How does an antibody hold a surface where greasy side chains sit beside charged ones? Oily patches reward close, water-excluding contact, while charged groups lose their water when covered and need a suitable partner in return. This site, on a fructan hydrolase from Bacteroides (the sequence may be one domain of it), poses both demands at once. The binder is an antibody Fv, with a heavy chain (HC) and a light chain (LC). Every structure and every binding outcome here is computed by a model, and none is an experimental finding.

Target sequence: MAWLATDKIGRETISPGRPEFDGSEWYYEEETSIEGEYGNIGYSIDLPDGTIEKILGRKLTYEESPVEIK

Starting design: VH: QVQLVQSGAEVKKPGSSVKVSCKASGYTSNFPLSNWVRQAPGQGLEWMGWIFMFIGIPYYNPKFKGRVTITADKSTSTAYMELSSLRSEDTAVYYCARDGGYGALYYWGQGTTVTVSS VL: DIVMTQSPDSLAVSLGERATINCRSSQSLLYSKGKNRLEWYQQKPGQPPKLLIYKASTRFSGVPDRFSGSGSGTDFTLTISSLQAEDVAVYYCFHIYGAQYTFGGGTKVEIK

The predicted pose of the binder on its target:
Amino acid sequence: MAWLATDKIGRETISPGRPEFDGSEWYYEEETSIEGEYGNIGYSIDLPDGTIEKILGRKLTYEESPVEIK
Amino acid sequence: QVQLVQSGAEVKKPGSSVKVSCKASGYTSNFPLSNWVRQAPGQGLEWMGWIFMFIGIPYYNPKFKGRVTITADKSTSTAYMELSSLRSEDTAVYYCARDGGYGALYYWGQGTTVTVSS
Amino acid sequence: DIVMTQSPDSLAVSLGERATINCRSSQSLLYSKGKNRLEWYQQKPGQPPKLLIYKASTRFSGVPDRFSGSGSGTDFTLTISSLQAEDVAVYYCFHIYGAQYTFGGGTKVEIK
Repeated sequence: MAWLATDKIGRETISPGRPEFDGSEWYYEEETSIEGEYGNIGYSIDLPDGTIEKILGRKLTYEESPVEIK
Repeated sequence: QVQLVQSGAEVKKPGSSVKVSCKASGYTSNFPLSNWVRQAPGQGLEWMGWIFMFIGIPYYNPKFKGRVTITADKSTSTAYMELSSLRSEDTAVYYCARDGGYGALYYWGQGTTVTVSS
Repeated sequence: DIVMTQSPDSLAVSLGERATINCRSSQSLLYSKGKNRLEWYQQKPGQPPKLLIYKASTRFSGVPDRFSGSGSGTDFTLTISSLQAEDVAVYYCFHIYGAQYTFGGGTKVEIK
């Protein structure tokens, strides 16, 4: 389960949870314990340009809500 | 307990290819990001690329573009790095590393020595 | 591409004294909500690197209090407040801003 979003400057991101918009960027950060809870990234990962279009078959603008994929 | 176990050392001739594997055990993330990092003798660390195993999307350091291929088998929690057109300067220890949170590379494999010599 | 520059290349410090390592990025590593995508790693001979600091200033679990990270944007510092013999290692900064990640060149810390 992951969420796709596009920032105002066109940066494409993927996150393990639904990001929030701060006016320019889609932000995701979740407090996580590294010691006992493994593999939770806790923030969004930046994707190469054009990745979202390859996944969804269309572009995603910063004004659109994040898209969940499975 | 998380362990990353890499395939064994390799000796290669210039112009050939090498494929290094990295199998994780005990790693339970639903959002796995696997990295490859190399280190030539006496030199610093050099990031080669990552693969986001959830959707199979890799990203490569442009320095290696065209020569490195990173792939994954999610069902076995194994990542692979293949480096082609080997040169003597590719002699290095190759590490896999996985995110332990916030993109922090907490989990490291033991390293795989690749020696390229004629 | 973001260039990471560490200084100094090597550093000799007496036991119990302060060691200061600098890392500069060619562009800001600050993400939204004031978070810096900058990490510090320690590497001893023959071993993989070990995580010390993430988000510029957050110590990883089990890392001694003498290690601290500071700075924001483009200028970052790793400080070892009282150098111990076991701290002899090479230290690397590493950024995870954007899709392309980069290590700094490393700083070798030795006992004077």

Numbering runs sequentially along each chain. On the target, Ala2, Ile14, Ile45, Ile55 and Ile69 offer greasy surface, Tyr43 and Pro48 add broad faces, and Asp7, Asp22, Glu25, Glu29 and Asp46 bring negative charge, with Arg11 a positive exception. In the starting model, the HC mostly covers the greasy part and the LC reaches many of the acids. Each step makes one change to the template, the best design so far, and a change is kept only if the result is predicted to be better.

## Step 1: LC Tyr101 to Val

What would you expect LC Tyr101 to Val, in CDR-L3, to do to the strength of binding, if anything?

Prediction: Probably weaken it. The template stays as it was.

Tyr101 only grazes target Ile45, and Val101 keeps no lasting contact. The larger effect is indirect: the modelled pose shifts, and HC Phe31 loses Ser15, Pro16 and Ile45. New contacts appear too, including a salt bridge from LC Lys33 to Asp22, but they do not rescue the prediction. One inference is that the bulky aromatic ring helps hold the binding arrangement in place, which the smaller Val cannot do.

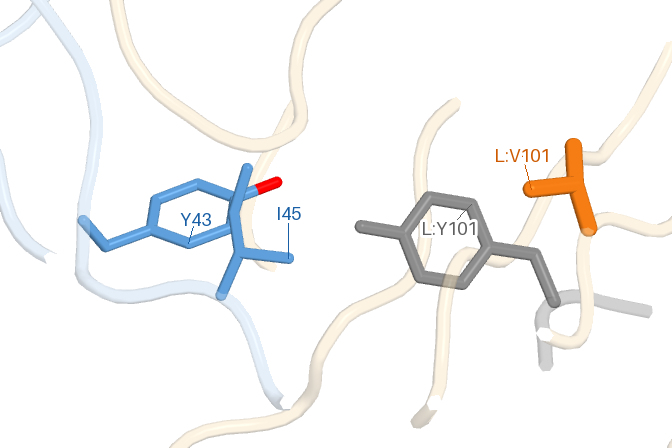
LC Tyr101 to Val, with the old side chain in gray, the new one in orange, and target residues Tyr43 and Ile45 in blue. Here and below, any dashes link polar atoms that lie close in one sampled model; the text goes by what most predictions agree on, which may be fewer bonds.

## Step 2: LC Lys33 to Asn

Characterise the binding outcome of LC Lys33 to Asn, a change in CDR-L1.

Prediction: Roughly unchanged binding. The template stays.

Lys33 lies against target Tyr27. Asn33 keeps that contact and adds a hydrogen bond to Glu29, while elsewhere HC Tyr102 loses its backbone hydrogen bond to Tyr43. Asn gives up the positive charge but remains polar, so it can still partner an acid. The gain and the loss may roughly cancel, though that is an inference.

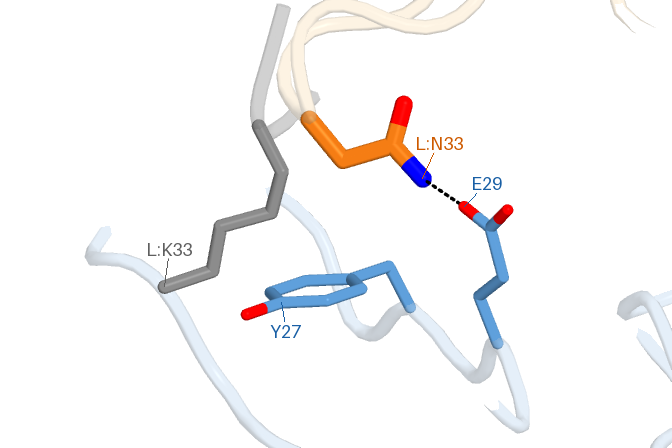
LC Lys33 to Asn, shown with target residues Tyr27 and Glu29.

## Step 3: LC Lys33 to Met

Please excuse the basic question, but what does LC Lys33 to Met do to affinity for the target?

Prediction: Leaves it about where it was. The template is not replaced.

This time the same Lys gives way to a greasy side chain. Contact with Tyr27 goes, and Met33 only brushes Glu29. Away from the change, HC Trp50 gains contact with Pro48. Since neutral Asn and neutral Met both come out level with Lys, a positive charge at LC 33 does not seem essential to the predicted affinity.

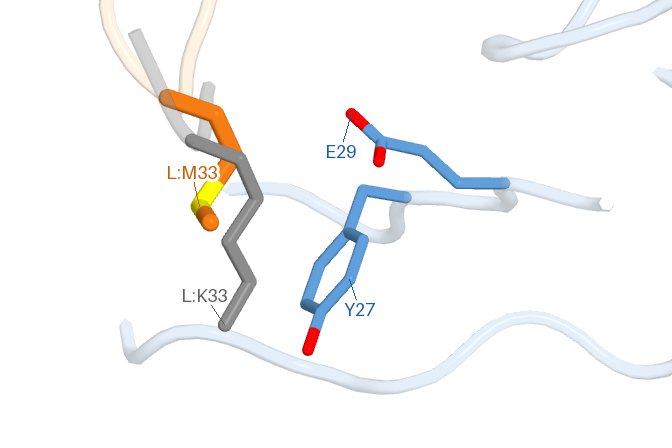
LC Lys33 to Met, shown with target residues Tyr27 and Glu29.

## Step 4: HC Tyr102 to Ala

What would you expect HC Tyr102 to Ala, in CDR-H3, to do to the strength of binding, if anything?

Prediction: Probably very little. The template stays.

On paper the change costs a good deal. The Tyr side chain hydrogen-bonds to the backbone of Glu30 and Thr32 and covers Thr32, Gly42 and Tyr43. Ala102 keeps only its contact with Tyr43 and the backbone hydrogen bond there, and a backbone bond with Ile41 is also lost. In return, HC Trp50 gains Pro48 and HC Ile55 gains target Ile55. These may compensate, but the contacts alone do not clearly explain so small an effect.

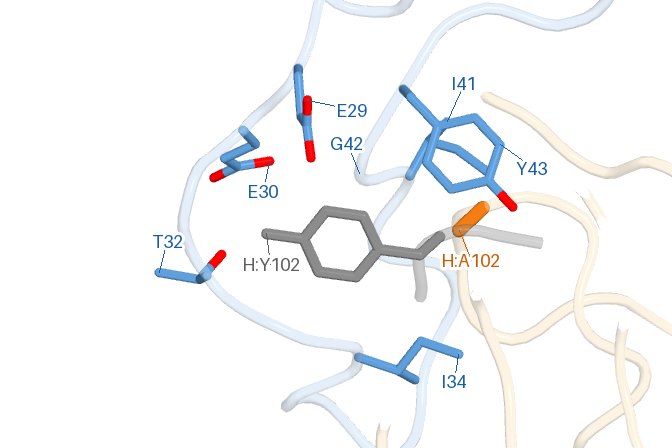
HC Tyr102 to Ala, shown with target residues including Glu30, Thr32, Ile41, Gly42 and Tyr43.

## Step 5: HC Phe54 to Tyr

Characterise the binding outcome of HC Phe54 to Tyr, in CDR-H2.

Prediction: Binding about unchanged. The template carries on as before.

Phe54 rests on Met1, Ala2 and Lys70. Tyr54 settles instead against Ile55 and Ile69, and HC Tyr102 loses its contact with Gly42. Both side chains are aromatic and of similar size, so it is reasonable to infer that one greasy contact set stands in for the other.

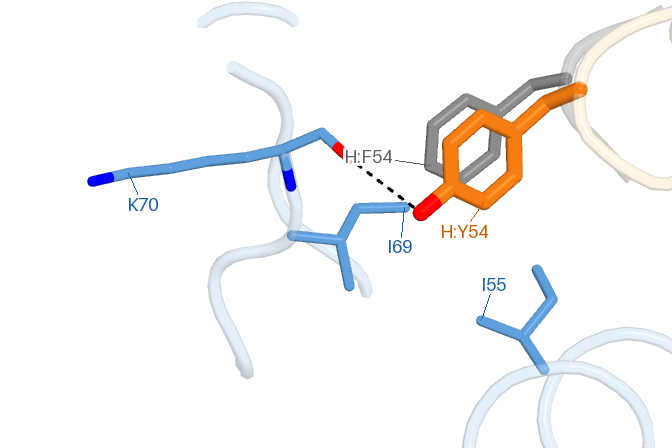
HC Phe54 to Tyr, with the old binder laid onto the new pose and target residues Ile55, Ile69 and Lys70 drawn.

## Step 6: HC Tyr59 to Pro

Please excuse the basic question, but what does HC Tyr59 to Pro, also in CDR-H2, do to affinity for the target?

Prediction: Leaves it much the same. The template is kept.

Tyr59 lies against target Pro48, and the smaller Pro59 makes only slight contact with it. HC Phe54 also loses Ala2. Nothing is gained to offset this, yet the predicted affinity holds. The likely inference is that the ring of Tyr59 contributes little in this template.

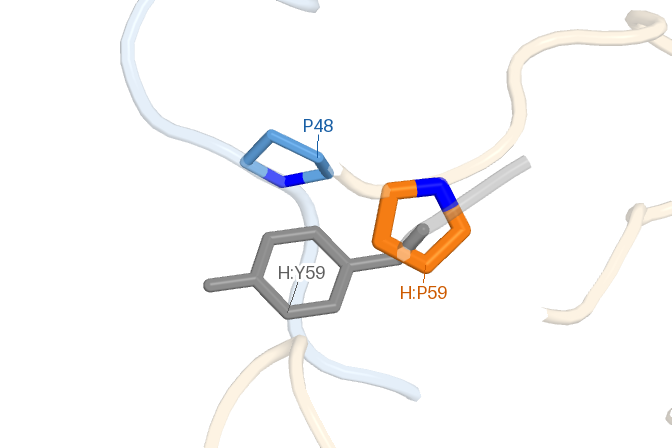
HC Tyr59 to Pro, shown with target residue Pro48.

## Step 7: HC Asp99 to Thr

What would you expect HC Asp99 to Thr, in CDR-H3, to do to the strength of binding, if anything?

Prediction: Probably nothing much. The template stays.

Asp99 sits at the edge of the interface, with light contact to Asn40 and Ile41. Thr99 retains only a touch on Ile41. Elsewhere, LC Ser32 gains a hydrogen bond to Asp22 while HC Phe54 loses Ala2. Asp99 has no charged partner on the target in the model, so removing its negative charge plausibly costs little.

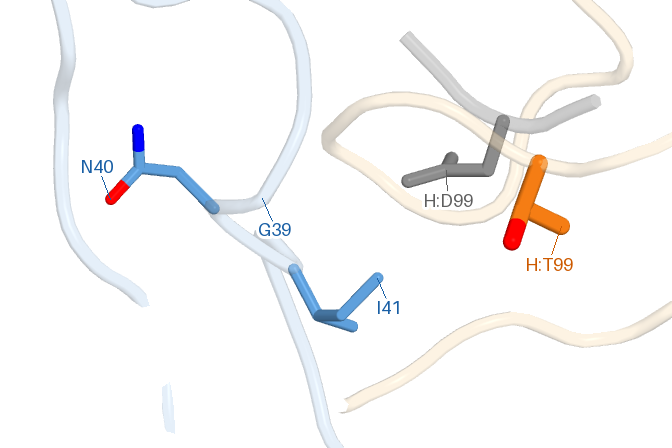
HC Asp99 to Thr, shown with target residues Gly39, Asn40 and Ile41.

## Step 8: LC Arg37 to Ser

Characterise the binding outcome of LC Arg37 to Ser, in CDR-L1.

Prediction: Impaired binding. The template stays as it was.

The long side chain of Arg37 lies against Tyr43 and hydrogen-bonds to the backbone of Ser44. Ser37 makes no lasting contact with the target, and LC Tyr31 also loses its hydrogen bond to Asp46. The simplest inference concerns size: Ser is polar, but too short to replace what Arg reaches.

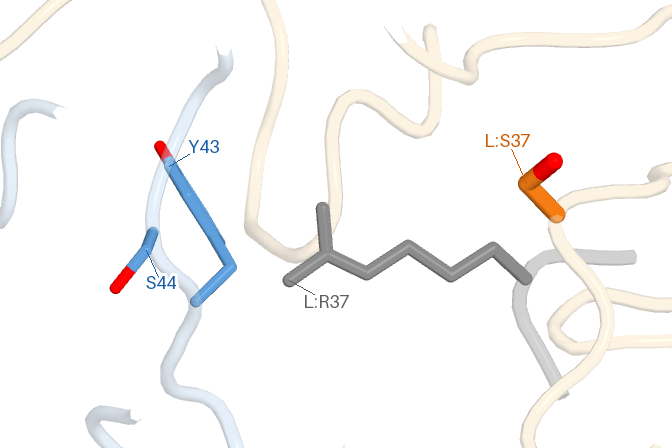
LC Arg37 to Ser, shown with target residues Tyr43 and Ser44.

## Step 9: LC Gly98 to Asp

Please excuse the basic question, but what does LC Gly98 to Asp, in CDR-L3, do to affinity for the target?

Prediction: Reduces it. The template is unchanged.

Residue 98 bonds to target Asp46 through its backbone, and that hydrogen bond survives. The pose nevertheless shifts: HC Phe54 loses Met1 and Ala2, while HC Ile55 gains target Ile55, HC Tyr102 gains Pro16 and LC Glu39 gains a hydrogen bond to Tyr43. A likely reason for the weaker prediction is repulsion, since the change sets a negative side chain beside an acidic target residue.

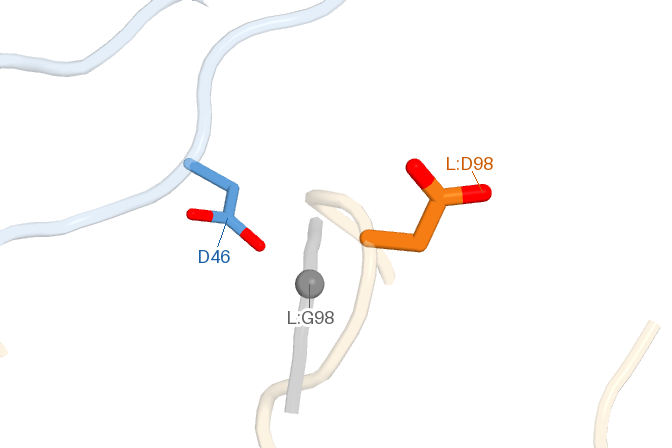
LC Gly98 to Asp, shown with target residue Asp46.

## Step 10: HC Ile55 to Gln

What would you expect HC Ile55 to Gln, in CDR-H2, to do to the strength of binding, if anything?

Prediction: Probably weaken it. The template stays.

Ile55 makes light contact with three greasy target residues, Ile14, Ile55 and Ile69. Gln55 presses on target Ile55 alone, and the pose shifts. HC Phe31 loses Ser15, and HC Phe54 loses Met1 and Ala2, while LC Lys55 gains Tyr43. The inference is one of polarity: Gln suits these oily neighbours less well than Ile.

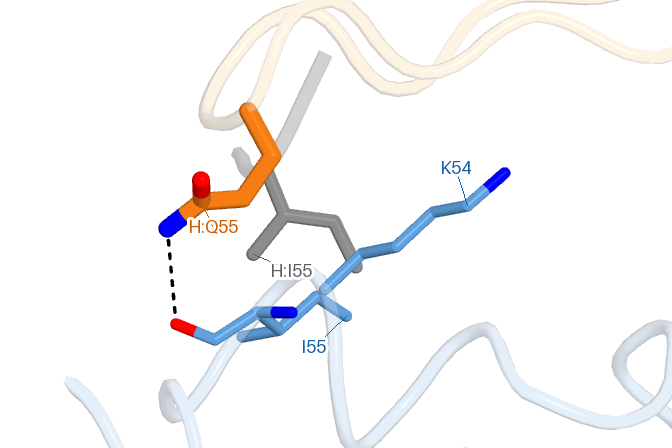
HC Ile55 to Gln, with the old binder laid onto the new pose and target residues Lys54 and Ile55 drawn.

## Step 11: LC Tyr31 to Arg

Characterise the binding outcome of LC Tyr31 to Arg, in CDR-L1.

Prediction: Improved binding. The changed design becomes the new template.

Tyr31 touches Asp46 and hydrogen-bonds to it. Arg31 forms salt bridges with both Glu25 and Asp46, and also lies against Arg11, a neighbour of like charge and so a probable cost. HC Trp50 gains Pro48, and LC Ser32 gains a hydrogen bond to Asp22. The natural inference is that a positive charge between two acids outweighs the nearby Arg11.

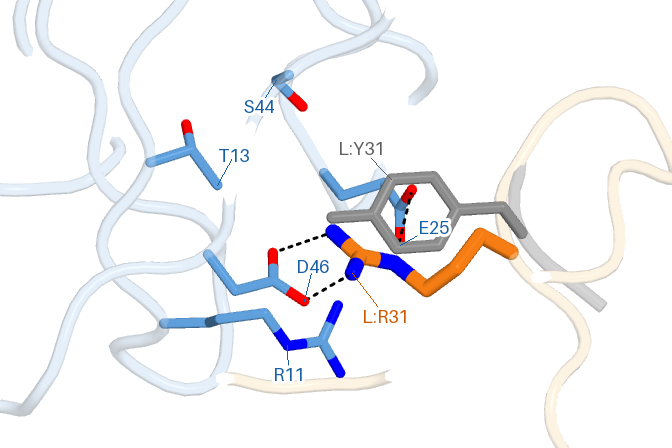
LC Tyr31 to Arg, shown with target residues Arg11, Thr13, Glu25, Ser44 and Asp46.

## Step 12: LC Ala99 to Tyr

Please excuse the basic question, but what does LC Ala99 to Tyr, in CDR-L3, do to affinity for the target?

Prediction: Leaves it roughly alone. The template, now carrying LC Arg31, stays.

Ala99 rests on Pro48. Tyr99 spreads further, over Asp46, Leu47 and Pro48, and HC Tyr102 gains Ile41. Against that, LC Arg37 loses a salt bridge with Asp46 that it makes in this template. The extra surface may be paid for by the lost charge pairing.

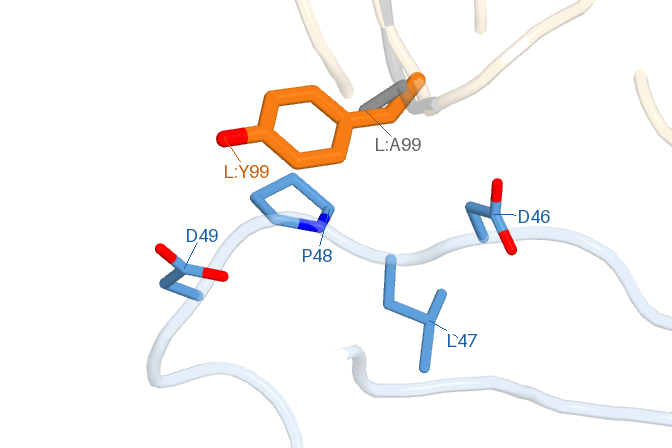
LC Ala99 to Tyr, shown with target residues Asp46, Leu47, Pro48 and Asp49.

## Step 13: HC Gly100 to Asn

What would you expect HC Gly100 to Asn, in CDR-H3, to do to the strength of binding, if anything?

Prediction: Probably next to nothing. The template stays.

Gly100 just meets target Tyr38, and Asn100 just meets Asn40 and Ile41 instead. The added polar side chain finds no hydrogen bond to the target in the model. One marginal contact replaces another, which fits a level outcome.

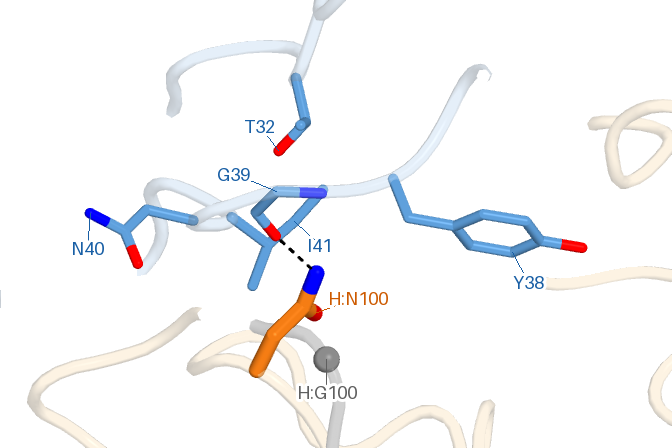
HC Gly100 to Asn, shown with target residues including Tyr38, Asn40 and Ile41.

## Step 14: LC Arg37 to Gly

Characterise the binding outcome of LC Arg37 to Gly, in CDR-L1.

Prediction: Severely impaired binding. The template stays.

In this template Arg37 touches Tyr43, hydrogen-bonds to the backbone of Ser44 and forms a salt bridge with Asp46. Gly37 has no side chain, and all three go. HC Phe31 also loses Ala2, and HC Tyr102 loses its backbone hydrogen bond to Tyr43. As with Ser at this position, the inferred cause is the loss of a long, positively charged side chain.

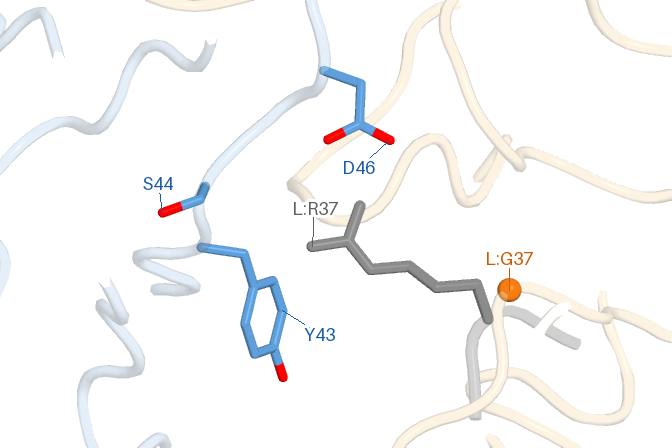
LC Arg37 to Gly, shown with target residues Tyr43, Ser44 and Asp46.

## Step 15: HC Phe31 to Trp

Please excuse the basic question, but what does HC Phe31 to Trp, in CDR-H1, do to affinity for the target?

Prediction: Leaves it about level. The template is kept.

Phe31 covers Ala2, Ile14, Ser15 and Pro16. The larger Trp31 holds all four, adds Tyr43 and Ile45, and hydrogen-bonds to the backbone of Tyr43. However, HC Tyr102 loses its backbone hydrogen bond to Tyr43, and LC Lys35 loses a salt bridge with Glu29. These losses may offset what the bigger ring gains.

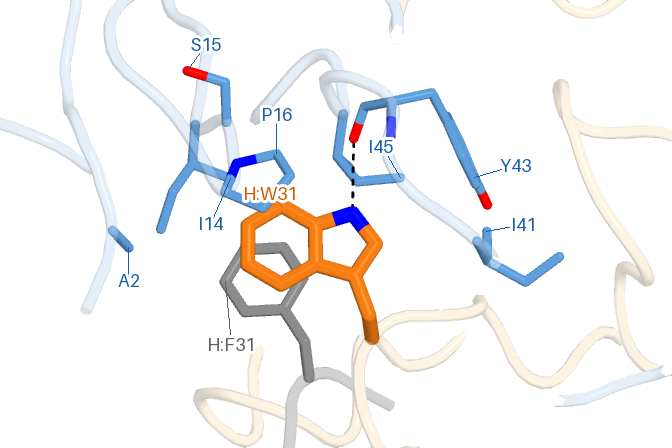
HC Phe31 to Trp, shown with target residues including Ala2, Ile14, Pro16, Tyr43 and Ile45.

## Step 16: LC Tyr54 to Phe

What would you expect LC Tyr54 to Phe, in the framework, to do to the strength of binding, if anything?

Prediction: Probably nothing of note. The template stays.

Tyr54 has no lasting contact with the target in this template, and Phe54 on the LC reaches Tyr43 only lightly. On the other chain, HC Phe54 loses Ala2 and HC Tyr102 loses its backbone hydrogen bond to Tyr43. The change removes one hydroxyl that has no target partner, so a small effect is unsurprising.

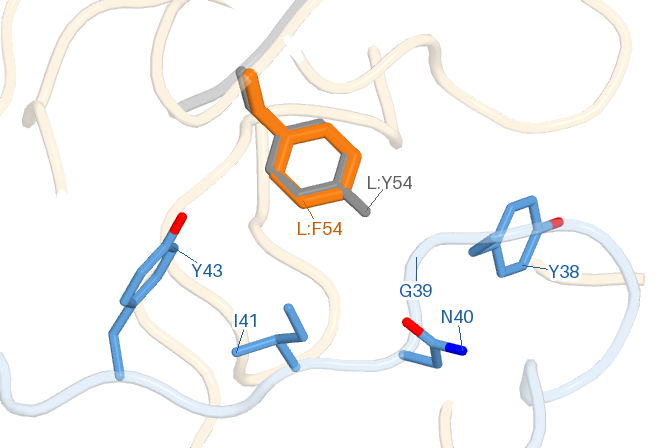
LC Tyr54 to Phe, shown with target residues including Tyr38, Ile41 and Tyr43.

## Step 17: HC Pro58 to Thr

Characterise the binding outcome of HC Pro58 to Thr, in CDR-H2.

Prediction: Improved binding. This design becomes the template.

Pro58 makes no steady contact with the target, and Thr58 adds only a light touch on Pro48. Its neighbour HC Ile57 moves from target Ile55 to Pro48, and LC Arg31 gains a salt bridge with Asp7. That extra charge pairing may help, but Thr58's own contact is too slight to account for the gain.

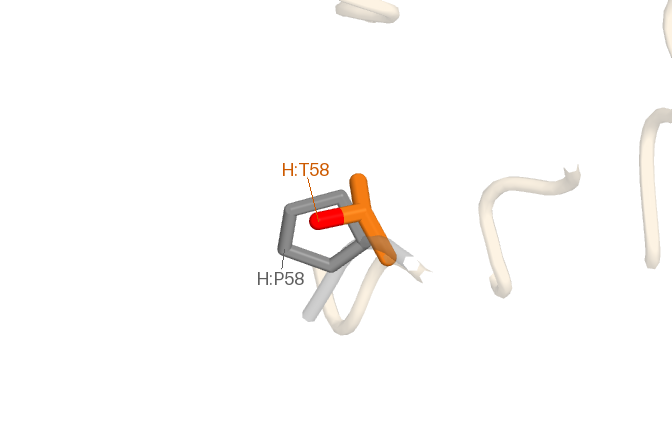
HC Pro58 to Thr, with no target residue close enough to be drawn.

## Step 18: HC Phe31 to Tyr

Please excuse the basic question, but what does HC Phe31 to Tyr, in CDR-H1, do to affinity for the target?

Prediction: Leaves it more or less alone. The template stays.

Phe31 covers Ala2, Ile14, Ser15, Pro16 and Ile45. Tyr31 gives these up for Met1, which it touches while hydrogen-bonding to its backbone. Other residues take up greasy contact: HC Leu33 gains Ile45 and HC Phe54 gains Ile69. LC Lys55 adds a backbone hydrogen bond to Tyr43. Together these may balance the loss.

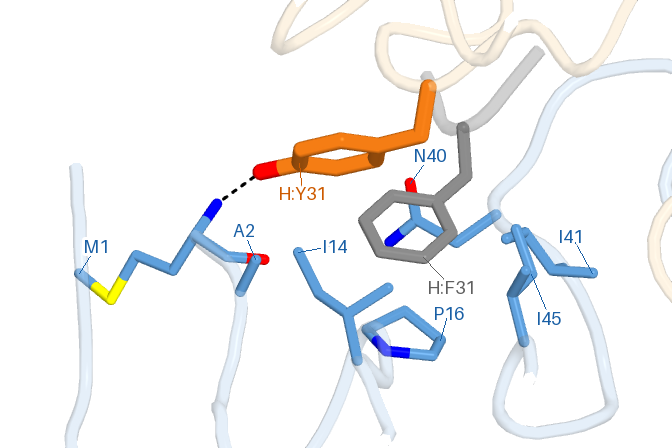
HC Phe31 to Tyr, shown with target residues including Met1, Ala2, Ile14, Pro16 and Ile45.

## The design that results

The best design overall is the start with two changes, LC Tyr31 to Arg and HC Pro58 to Thr. It is predicted to bind better than the start, and the model is confident of its interface.

Final design: VH: QVQLVQSGAEVKKPGSSVKVSCKASGYTSNFPLSNWVRQAPGQGLEWMGWIFMFIGITYYNPKFKGRVTITADKSTSTAYMELSSLRSEDTAVYYCARDGGYGALYYWGQGTTVTVSS VL: DIVMTQSPDSLAVSLGERATINCRSSQSLLRSKGKNRLEWYQQKPGQPPKLLIYKASTRFSGVPDRFSGSGSGTDFTLTISSLQAEDVAVYYCFHIYGAQYTFGGGTKVEIK

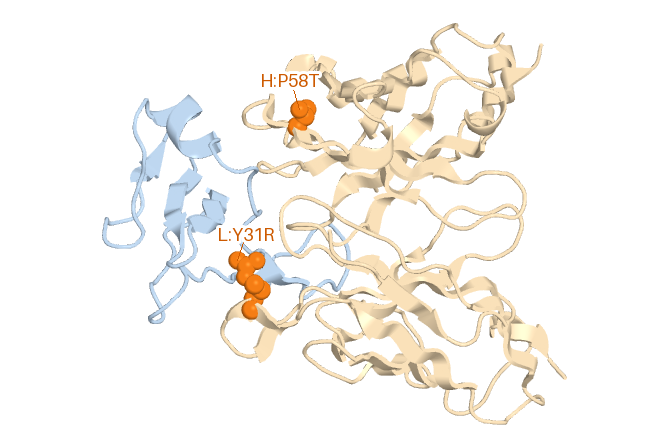
The whole final complex, with the target in pale blue, the binder in pale orange, and the side chains that differ from the start as orange spheres.

## What this target wants from a binder

The predictions favor a positively charged LC CDR-L1 facing the target's acids. Position 37 is the clearest case: it wants a long, positive side chain that reaches Tyr43, Ser44 and Asp46, and both shortened versions are predicted to be worse, Gly by a wide margin. Position 31 favors Arg, which in the final model pairs with Asp7, Glu25 and Asp46 despite lying near Arg11. Charge is not needed everywhere, though, since LC 33 tolerates Asn and Met.

The HC supplies the greasy half. Position 31 accepts Phe, Trp or Tyr, so an aromatic side chain serves there, though nothing smaller is tried. Position 54 accepts Phe or Tyr on the same terms. Position 55 favors greasy Ile over polar Gln. At position 58, Thr is predicted to beat Pro for reasons the contacts leave mostly open.

What the predictions advise against is a negative side chain at LC 98, beside Asp46, and the loss of the aromatic ring at LC 101, even though it hardly meets the target. Contact counts also deserve caution: HC Tyr102 makes many contacts, yet Ala there is predicted to do about as well, while wider coverage from Tyr at LC 99 or Trp at HC 31 brings no predicted gain.